# Nanobody design against a MarR-type protein from Bacilli

The target is an HTH marR-type domain-containing protein from Bacilli, part of a family of helix-turn-helix transcriptional regulators. The site is mostly helical, with a few loop residues, and mixes acidic side chains with polar and hydrophobic ones.

Target sequence: MDLRKLSQLLYQIKIISQEGTALFEKKTGFSLTRYELLMFLSEHGECLQSQIQLEMKIDNAAISRHLKILEEKGYVIRKRNPENNREVFVLLSEKATKELAQCEKDHQNSNNSLCLSLSEKELIELTRLLDKLYQNTDE

Starting nanobody (VHH): EVQLVESGGGLVQPGGSLTLSCAASGFTFSKYAMAWYRQAPGKKRELVAYINDKGIINYMKSVKGRFTISRDNAKNSVYLQMNSLRAEDTAVYYCAARRNWFGLGYWGQGTLVTVSS

Here is the predicted structure of the unmutated complex.
């Protein structure tokens, strides 16, 4: 693959990402990153901030900024570890739990779905291909 | 061609033990986080145990101390040792794999665990 074809592919991915995130926020009221952060907490329960940073591949400054916004909106609660003042535990608030459930109901009831026009088979194959591309960023 | 195949489910009495296994193929296993989820009738699917590619482990509160997740990258397998089983542990247990938190992930078809006298 020559450099020009590679650059065209990466640019297409960039544009799709930009438009998809803008549409997601317009339809749901959540930024995509903060929504995924809330979903991480919904699934994993109370976590260290450092674990969230590691798992979501978010740099230290960005994770602090996102959590501050979520805390100010009442979606997360942050608690310092009494055994180690540098450790911060993060948990999902009841408000966020209810609003996430409502957001899912609204999406399923909407004819203007955020779903890509892809079959289940195509989504699985796309995920496989994206995982293959991701390998290059870890190594 | 990705496959996650669970096994080891069955009927067991309260206080008993089971080991669930999940054999994976079609992806680079060592680069994926692996998890066990469960879904009881009428309930939402919930994360039971999680082990990432760097060995970070999480358990849901109600199973901590009773269940142990482990992985064997040479055998492309993840395991869930379930001890001191209770009736509320009855569910279909699913194996899941994610390269990162953000992906759609891969899911097995599930194995039924029933805890009953």
């Amino acid at each position: 693959m020559d450099l020009r074809k590679l650059s065209q592919l990466l640019y297409q991915i960039k544009i799709i990402s930009q438009e998809g995130t803008a549409l997601f926020e317009k339809k749901t009221g959540f930024s995509l990153t903060r929504y995924e952060l809330l979903m991480f907490l919904s699934e994993h329960g109370e976590c260290l901030q450092s674990q969230i940073q590691l798992e979501m591949k978010i740099d230290n400054a960005a994770i602090s900024r996102h959590l501050k916004i979520l805390e100010e909106k009442g979606y997360v609660i942050r608690k310092r570890n009494p055994e180690n003042n540098r450790e911060v535990f993060v948990l999902l608030s009841e408000k966020a739990t209810k609003e996430l459930a409502q957001c899912e109901k609204d999406h399923q009831n909407s004819n203007n779905s955020l779903c890509l026009s892809l079959s289940e088979k195509e989504l699985i194959e796309l995920t496989r291909l994206l995982d293959k591309l991701y390998q290059n960023t870890d190594e | 061609e990705v496959q996650l195949v669970e096994s080891g489910g069955g009927l067991v009495q309260p206080g008993g033990s089971l080991t669930l296994s999940c054999a994976a193929s079609g992806f680079t296993f060592s680069k994926y986080a692996m998890a066990w989820y469960r879904q009881a009738p009428g309930k939402k699917r919930e994360l039971v145990a999680y082990i990432n590619d760097k060995g970070i482990i999480n358990y849901m509160k109600s199973v901590k101390g009773r269940f142990t997740i482990s992985r064997d990258n040479a055998k492309n397998s993840v395991y869930l040792q379930m001890n001191s089983l209770r009736a509320e542990d009855t569910a279909v247990y699913y194996c899941a794999a994610r390269r990162n938190w953000f992906g759609l992930g891969y899911w097995g078809q599930g194995t039924l665990v029933t805890v009953s006298s």

Residues are numbered sequentially along each chain, not by an antibody scheme. All structures and outcomes here are computed predictions, plausible but unverified by measurement. Each candidate is made from the best design so far, called the parent, and compared with it.

## N58L

Binder Asn58, in CDR2, only grazes target His44 and Gln51. The interface after N58L is predicted to be less stable. The candidate cannot be placed reliably on the target, so a preference for a polar amide here is only a guess.

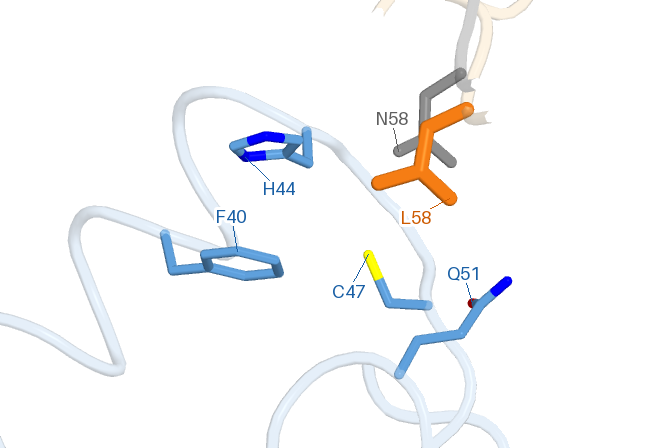
N58L near target Phe40, His44, Cys47 and Gln51, with the old side chain gray, the new one orange and target residues blue. Throughout, dashed lines are the polar contacts of just the one model drawn; the text follows the consensus of the predictions, so the two can differ.

## F102H

Binder Phe102, in CDR3, rests against target Met56. If F102H goes ahead, the parent is expected to remain the better binder. His102 still meets Met56, and hydrogen bonds to its backbone and to target Glu36. These bonds may not repay the cost of burying a more polar ring.

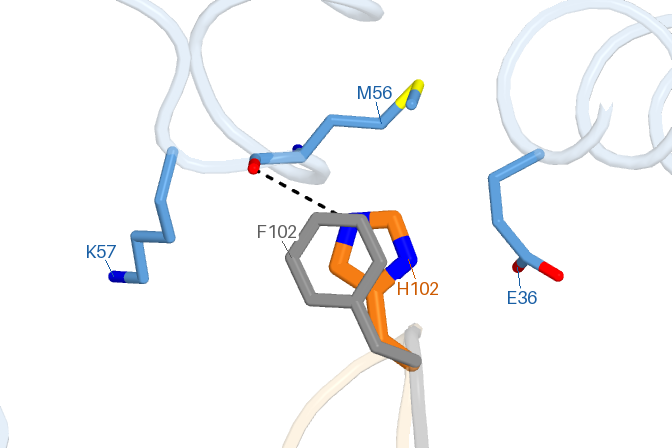
F102H beside target Glu36, Met56 and Lys57.

## N52F

Binder Asn52, in CDR2, lies against target Glu55 and hydrogen bonds to it. With N52F, the predicted verdict for binding is impairment. Phe52 contacts target Gln51 and Glu55 but cannot donate that bond. Binder Tyr50 also loses Glu55, and binder Tyr32 its bond to target Asp131. New packing by binder Ile56 and Leu104 apparently fails to compensate.

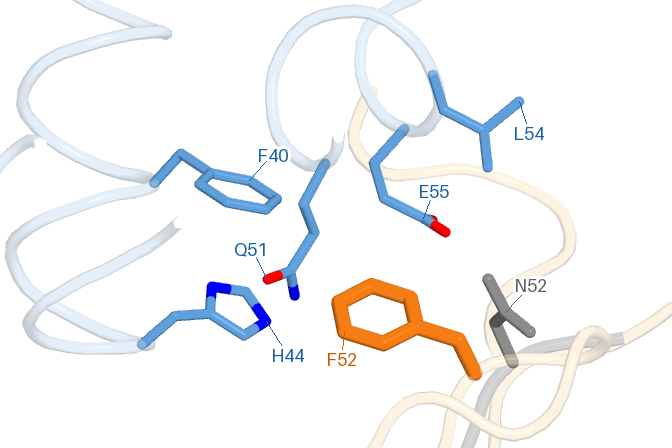
N52F among target Phe40, His44, Gln51, Leu54 and Glu55.

## N58Y and R99Q

Binder Asn58 brushes target His44 and Gln51, while Arg99, in CDR3, lies along target Asp131, Tyr134 and Gln135 and forms a salt bridge with Asp138. Given both changes, the candidate is expected to fall short of the parent in binding. No dependable complex emerges. Glutamine cannot keep the salt bridge, but either change could be responsible.

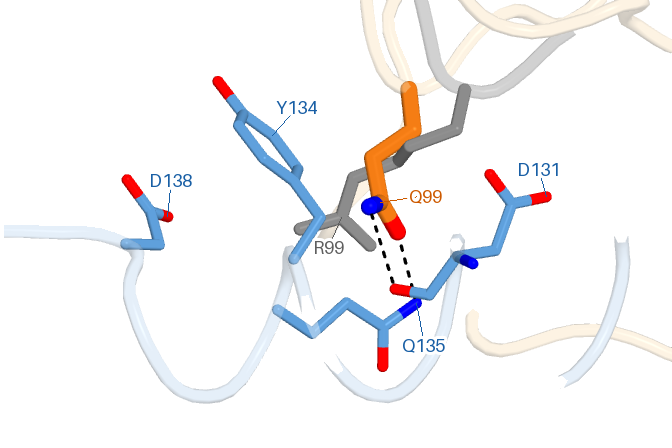
R99Q with target Asp131, Tyr134, Gln135 and Asp138.

## F102R

This change replaces binder Phe102, the ring against target Met56, with a cation. The modelled interface is less stable. Arg102 finds no lasting partner, binder Tyr32 loses its bond to target Asp131, and binder Arg99 lets go of Asp131 and Asp138. Methionine probably suits a hydrophobic neighbour better.

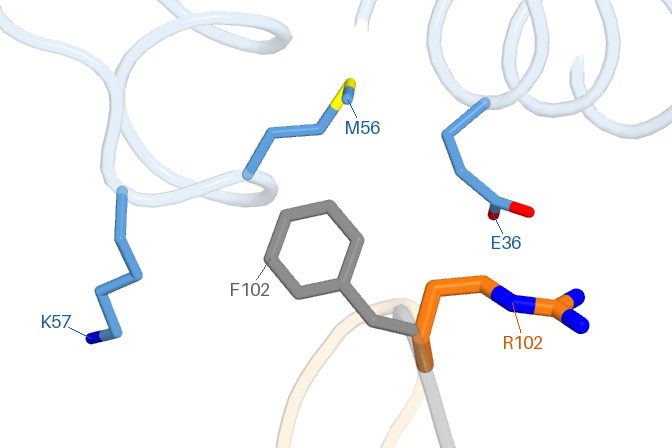
F102R near target Glu36, Met56 and Lys57.

## N52E

Glutamate replaces binder Asn52, a hydrogen-bond partner of target Glu55. The parent is predicted to be the better binder by far. The candidate has no reliable placement, plausibly because a donor has become a negative charge facing another carboxylate.

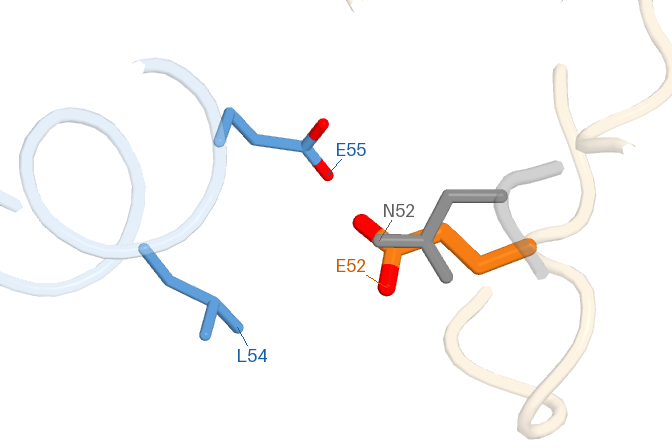
N52E beside target Leu54 and Glu55.

## K31R

Binder Lys31, in CDR1, forms a salt bridge with target Glu139. If K31R is introduced, the computed verdict is essentially no change in binding, and the parent stays. Arg31 only skims target Gln135 and Glu139, while binder Leu104 gains contact with target Thr127. A bridge to the very end of the target chain may be worth little.

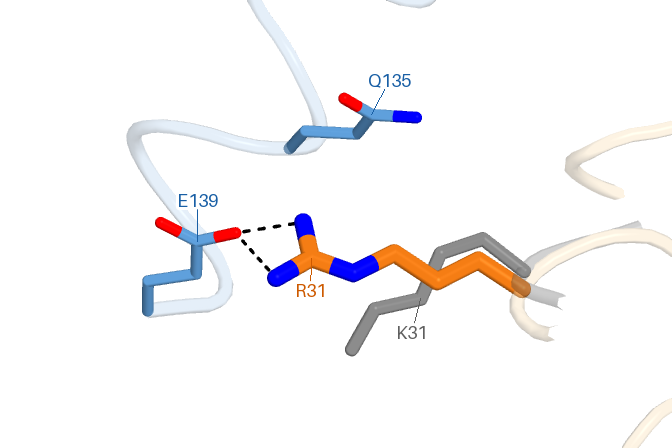
K31R with target Gln135 and Glu139.

## F102K

Lysine takes the place of binder Phe102, which leans on target Met56. This candidate is expected to bind less well than the parent. Its bound arrangement is uncertain, but histidine, arginine and lysine together suggest that the position prefers a nonpolar side chain, despite the acids nearby.

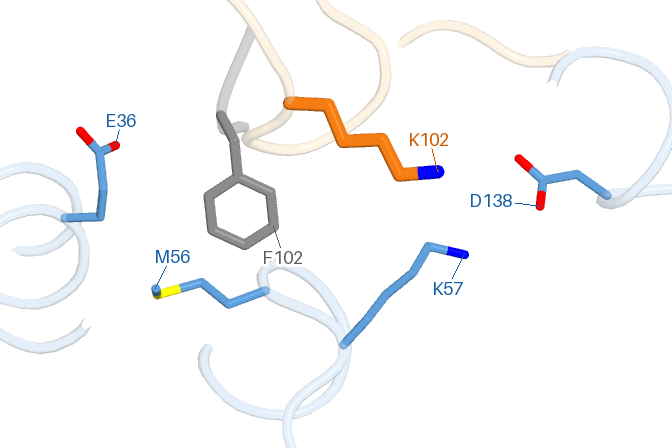
F102K near target Glu36, Met56, Lys57 and Asp138.

## Y50V

Binder Tyr50, in CDR2, sits against target His44 and Glu55 and hydrogen bonds to the latter. After Y50V, the interface is predicted to lose stability. Val50 makes no persistent contact, and binder Phe102 shifts from target Met56 to Tyr134. Valine is probably too short, and it has no hydroxyl to offer.

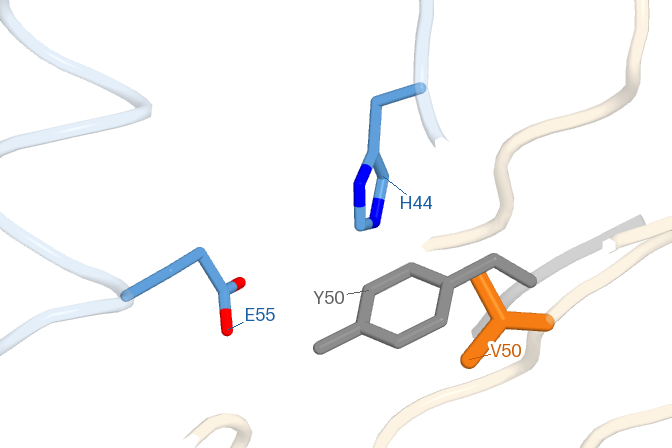
Y50V beside target His44 and Glu55.

## I56S

Binder Ile56, in CDR2, makes only light contact with target Gln51 and Leu54. If I56S goes ahead, the parent keeps its predicted lead in binding. Ser56 holds nothing on the target, and the salt bridge from binder Arg98 to target Glu43 disappears. Losing hydrophobic bulk near Leu54 may explain the result.

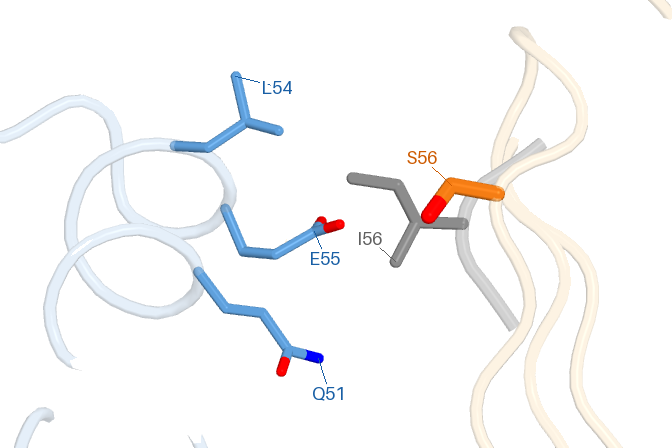
I56S with target Gln51, Leu54 and Glu55.

## R98Y

Binder Arg98, in CDR3, forms a salt bridge with target Glu43. With R98Y, the predicted verdict for binding is improvement, and the candidate becomes the parent.

Tyr98 has no stable target contact. Binder Ile56 settles against target Gln51, and binder Leu104 against target Thr127. Meanwhile, binder Tyr37 loses its bond to target Glu43, and binder Tyr32 and Arg99 lose contacts with target Asp131. The contacts do not clearly explain the gain, though tyrosine may alter how CDR3 sits.

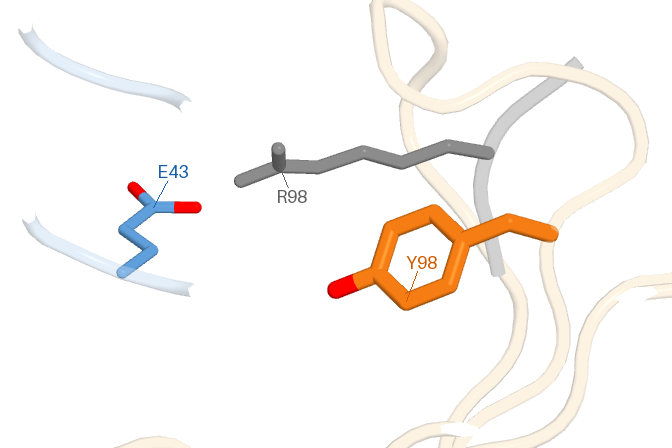
R98Y near target Glu43.

## R99H

In the new parent, binder Arg99 just reaches target Gln135. Given R99H, binding is expected to fall far short of the parent's. No trustworthy complex is found, and so faint a contact does not account for the loss. Histidine may lack the reach to engage this target helix.

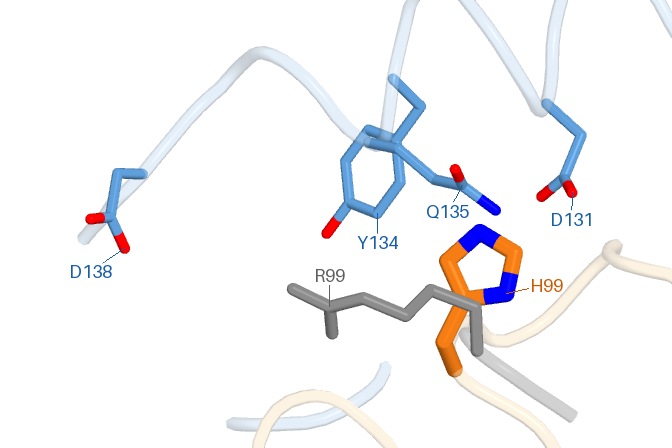
R99H with target Asp131, Tyr134, Gln135 and Asp138.

## I56F

Binder Ile56 now lies against target Gln51. The modelled interface after I56F is more stable, and the change is carried forward with R98Y. Phe56 spreads across target Leu48, Ser50, Gln51 and Leu54, and binder Leu104 adds contact with target Arg128. The broad ring likely buries leucine surface that isoleucine covers poorly and serine misses.

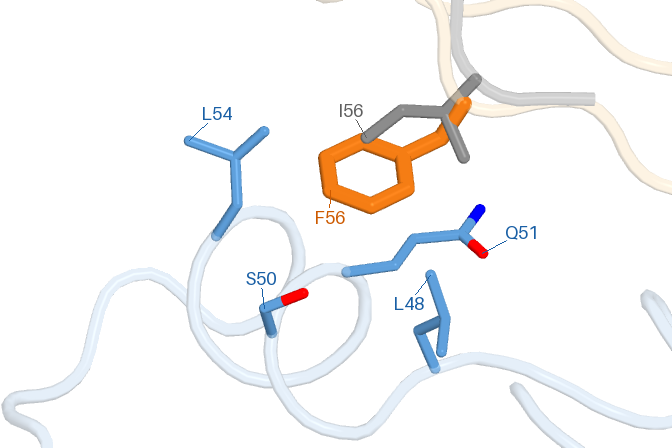
I56F among target Leu48, Ser50, Gln51 and Leu54.

## A33D

Binder Ala33, in CDR1, has no consistent contact with the target. If A33D goes ahead, the parent is predicted to bind much better than the candidate. The complex cannot be modelled with confidence. A likely cause is a new carboxylate close to target Glu55, perhaps in a space too tight for it.

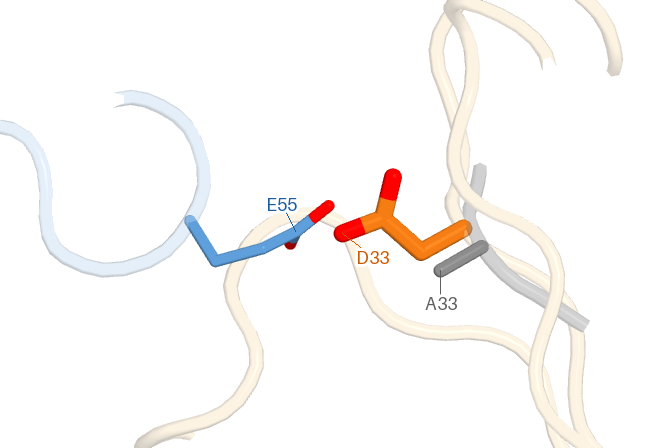
A33D near target Glu55.

## G103I

Binder Gly103, in CDR3, grazes target Asp131. For G103I, the computed verdict is a large impairment of binding. Ile103 presses against target Asp131 and Tyr134, and binder Tyr37, Leu47 and Arg99 gain contacts too. However, binder Phe56 leaves target Leu48 and Ser50, and binder Asn58 leaves target His44. The extra bulk may tilt the nanobody and lift CDR2 away.

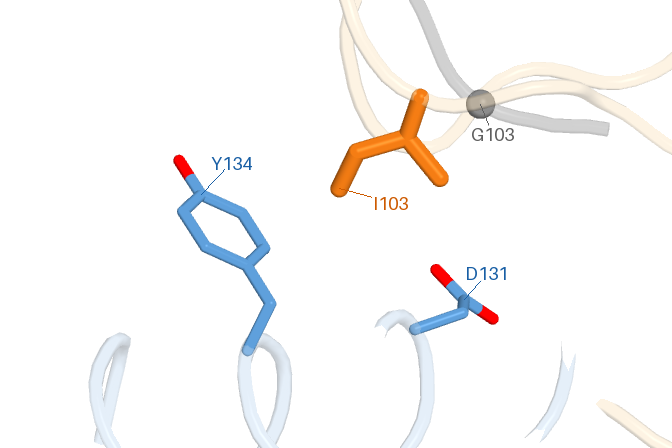
G103I beside target Asp131 and Tyr134.

## R99Y and G105Q

In the current parent's CDR3, Arg99 forms a salt bridge with target Asp138 and Gly105 brushes target Asp131. Given both changes, the candidate is expected to surpass the parent in binding, and both are kept.

Tyr99 lies against target Tyr134 and Gln135 and hydrogen bonds to Asp138, while Gln105 finds no regular partner. Tyrosine may combine reach and packing surface in a way that histidine and glutamine cannot. Neither change is tested alone, so the credit cannot be assigned.

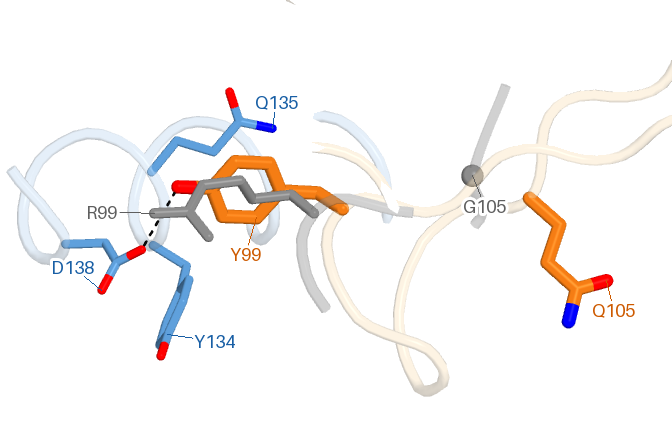
R99Y and G105Q with target Tyr134, Gln135 and Asp138.

## The resulting design

The best design overall carries I56F, R98Y, R99Y and G105Q. It is predicted to bind far better than the starting nanobody, and its interface is modelled with confidence.

Final sequence: EVQLVESGGGLVQPGGSLTLSCAASGFTFSKYAMAWYRQAPGKKRELVAYINDKGFINYMKSVKGRFTISRDNAKNSVYLQMNSLRAEDTAVYYCAAYYNWFGLQYWGQGTLVTVSS

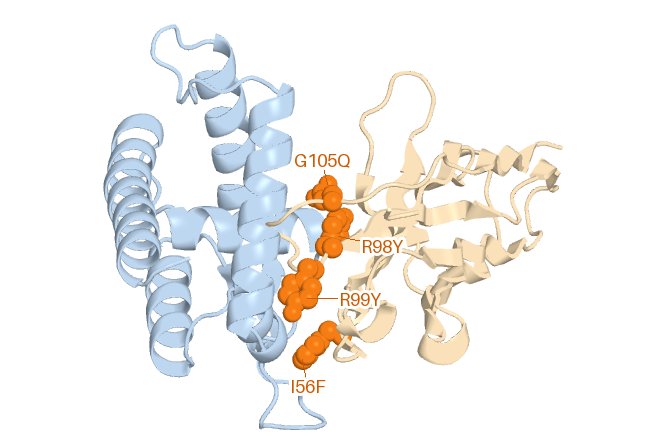
The whole final complex, with the target pale blue, the binder pale orange and side chains that differ from the start as orange spheres.

## What this target wants from a binder

In CDR2, the predictions favor hydrogen-bond donors for target Glu55, supplied by binder Tyr50 and Asn52. They also favor a large hydrophobic ring at binder position 56, covering target Leu48 and Leu54. Binder Asn58, which finally contacts target His44 and bonds to Gln51, appears worth keeping.

In CDR3, the favored design has tyrosine at position 99, reaching target Tyr134, Gln135 and Asp138. Tyrosine is preferred to arginine at 98, even without a direct contact. Phenylalanine is preferred to every polar replacement tried at 102, and ends up against target Lys57. Binder Trp101 (on target Glu36, Phe40 and Glu55) and Leu104 (on target Thr127 and Arg128) also carry the interface, though neither is varied.

The predictions weigh most heavily against acids at binder positions 33 and 52, histidine at 99 and a bulky isoleucine at 103. They also disfavor shrinking 50 or 56. An added contact is no guarantee of better predicted binding, especially when it comes at the expense of those made by CDR2.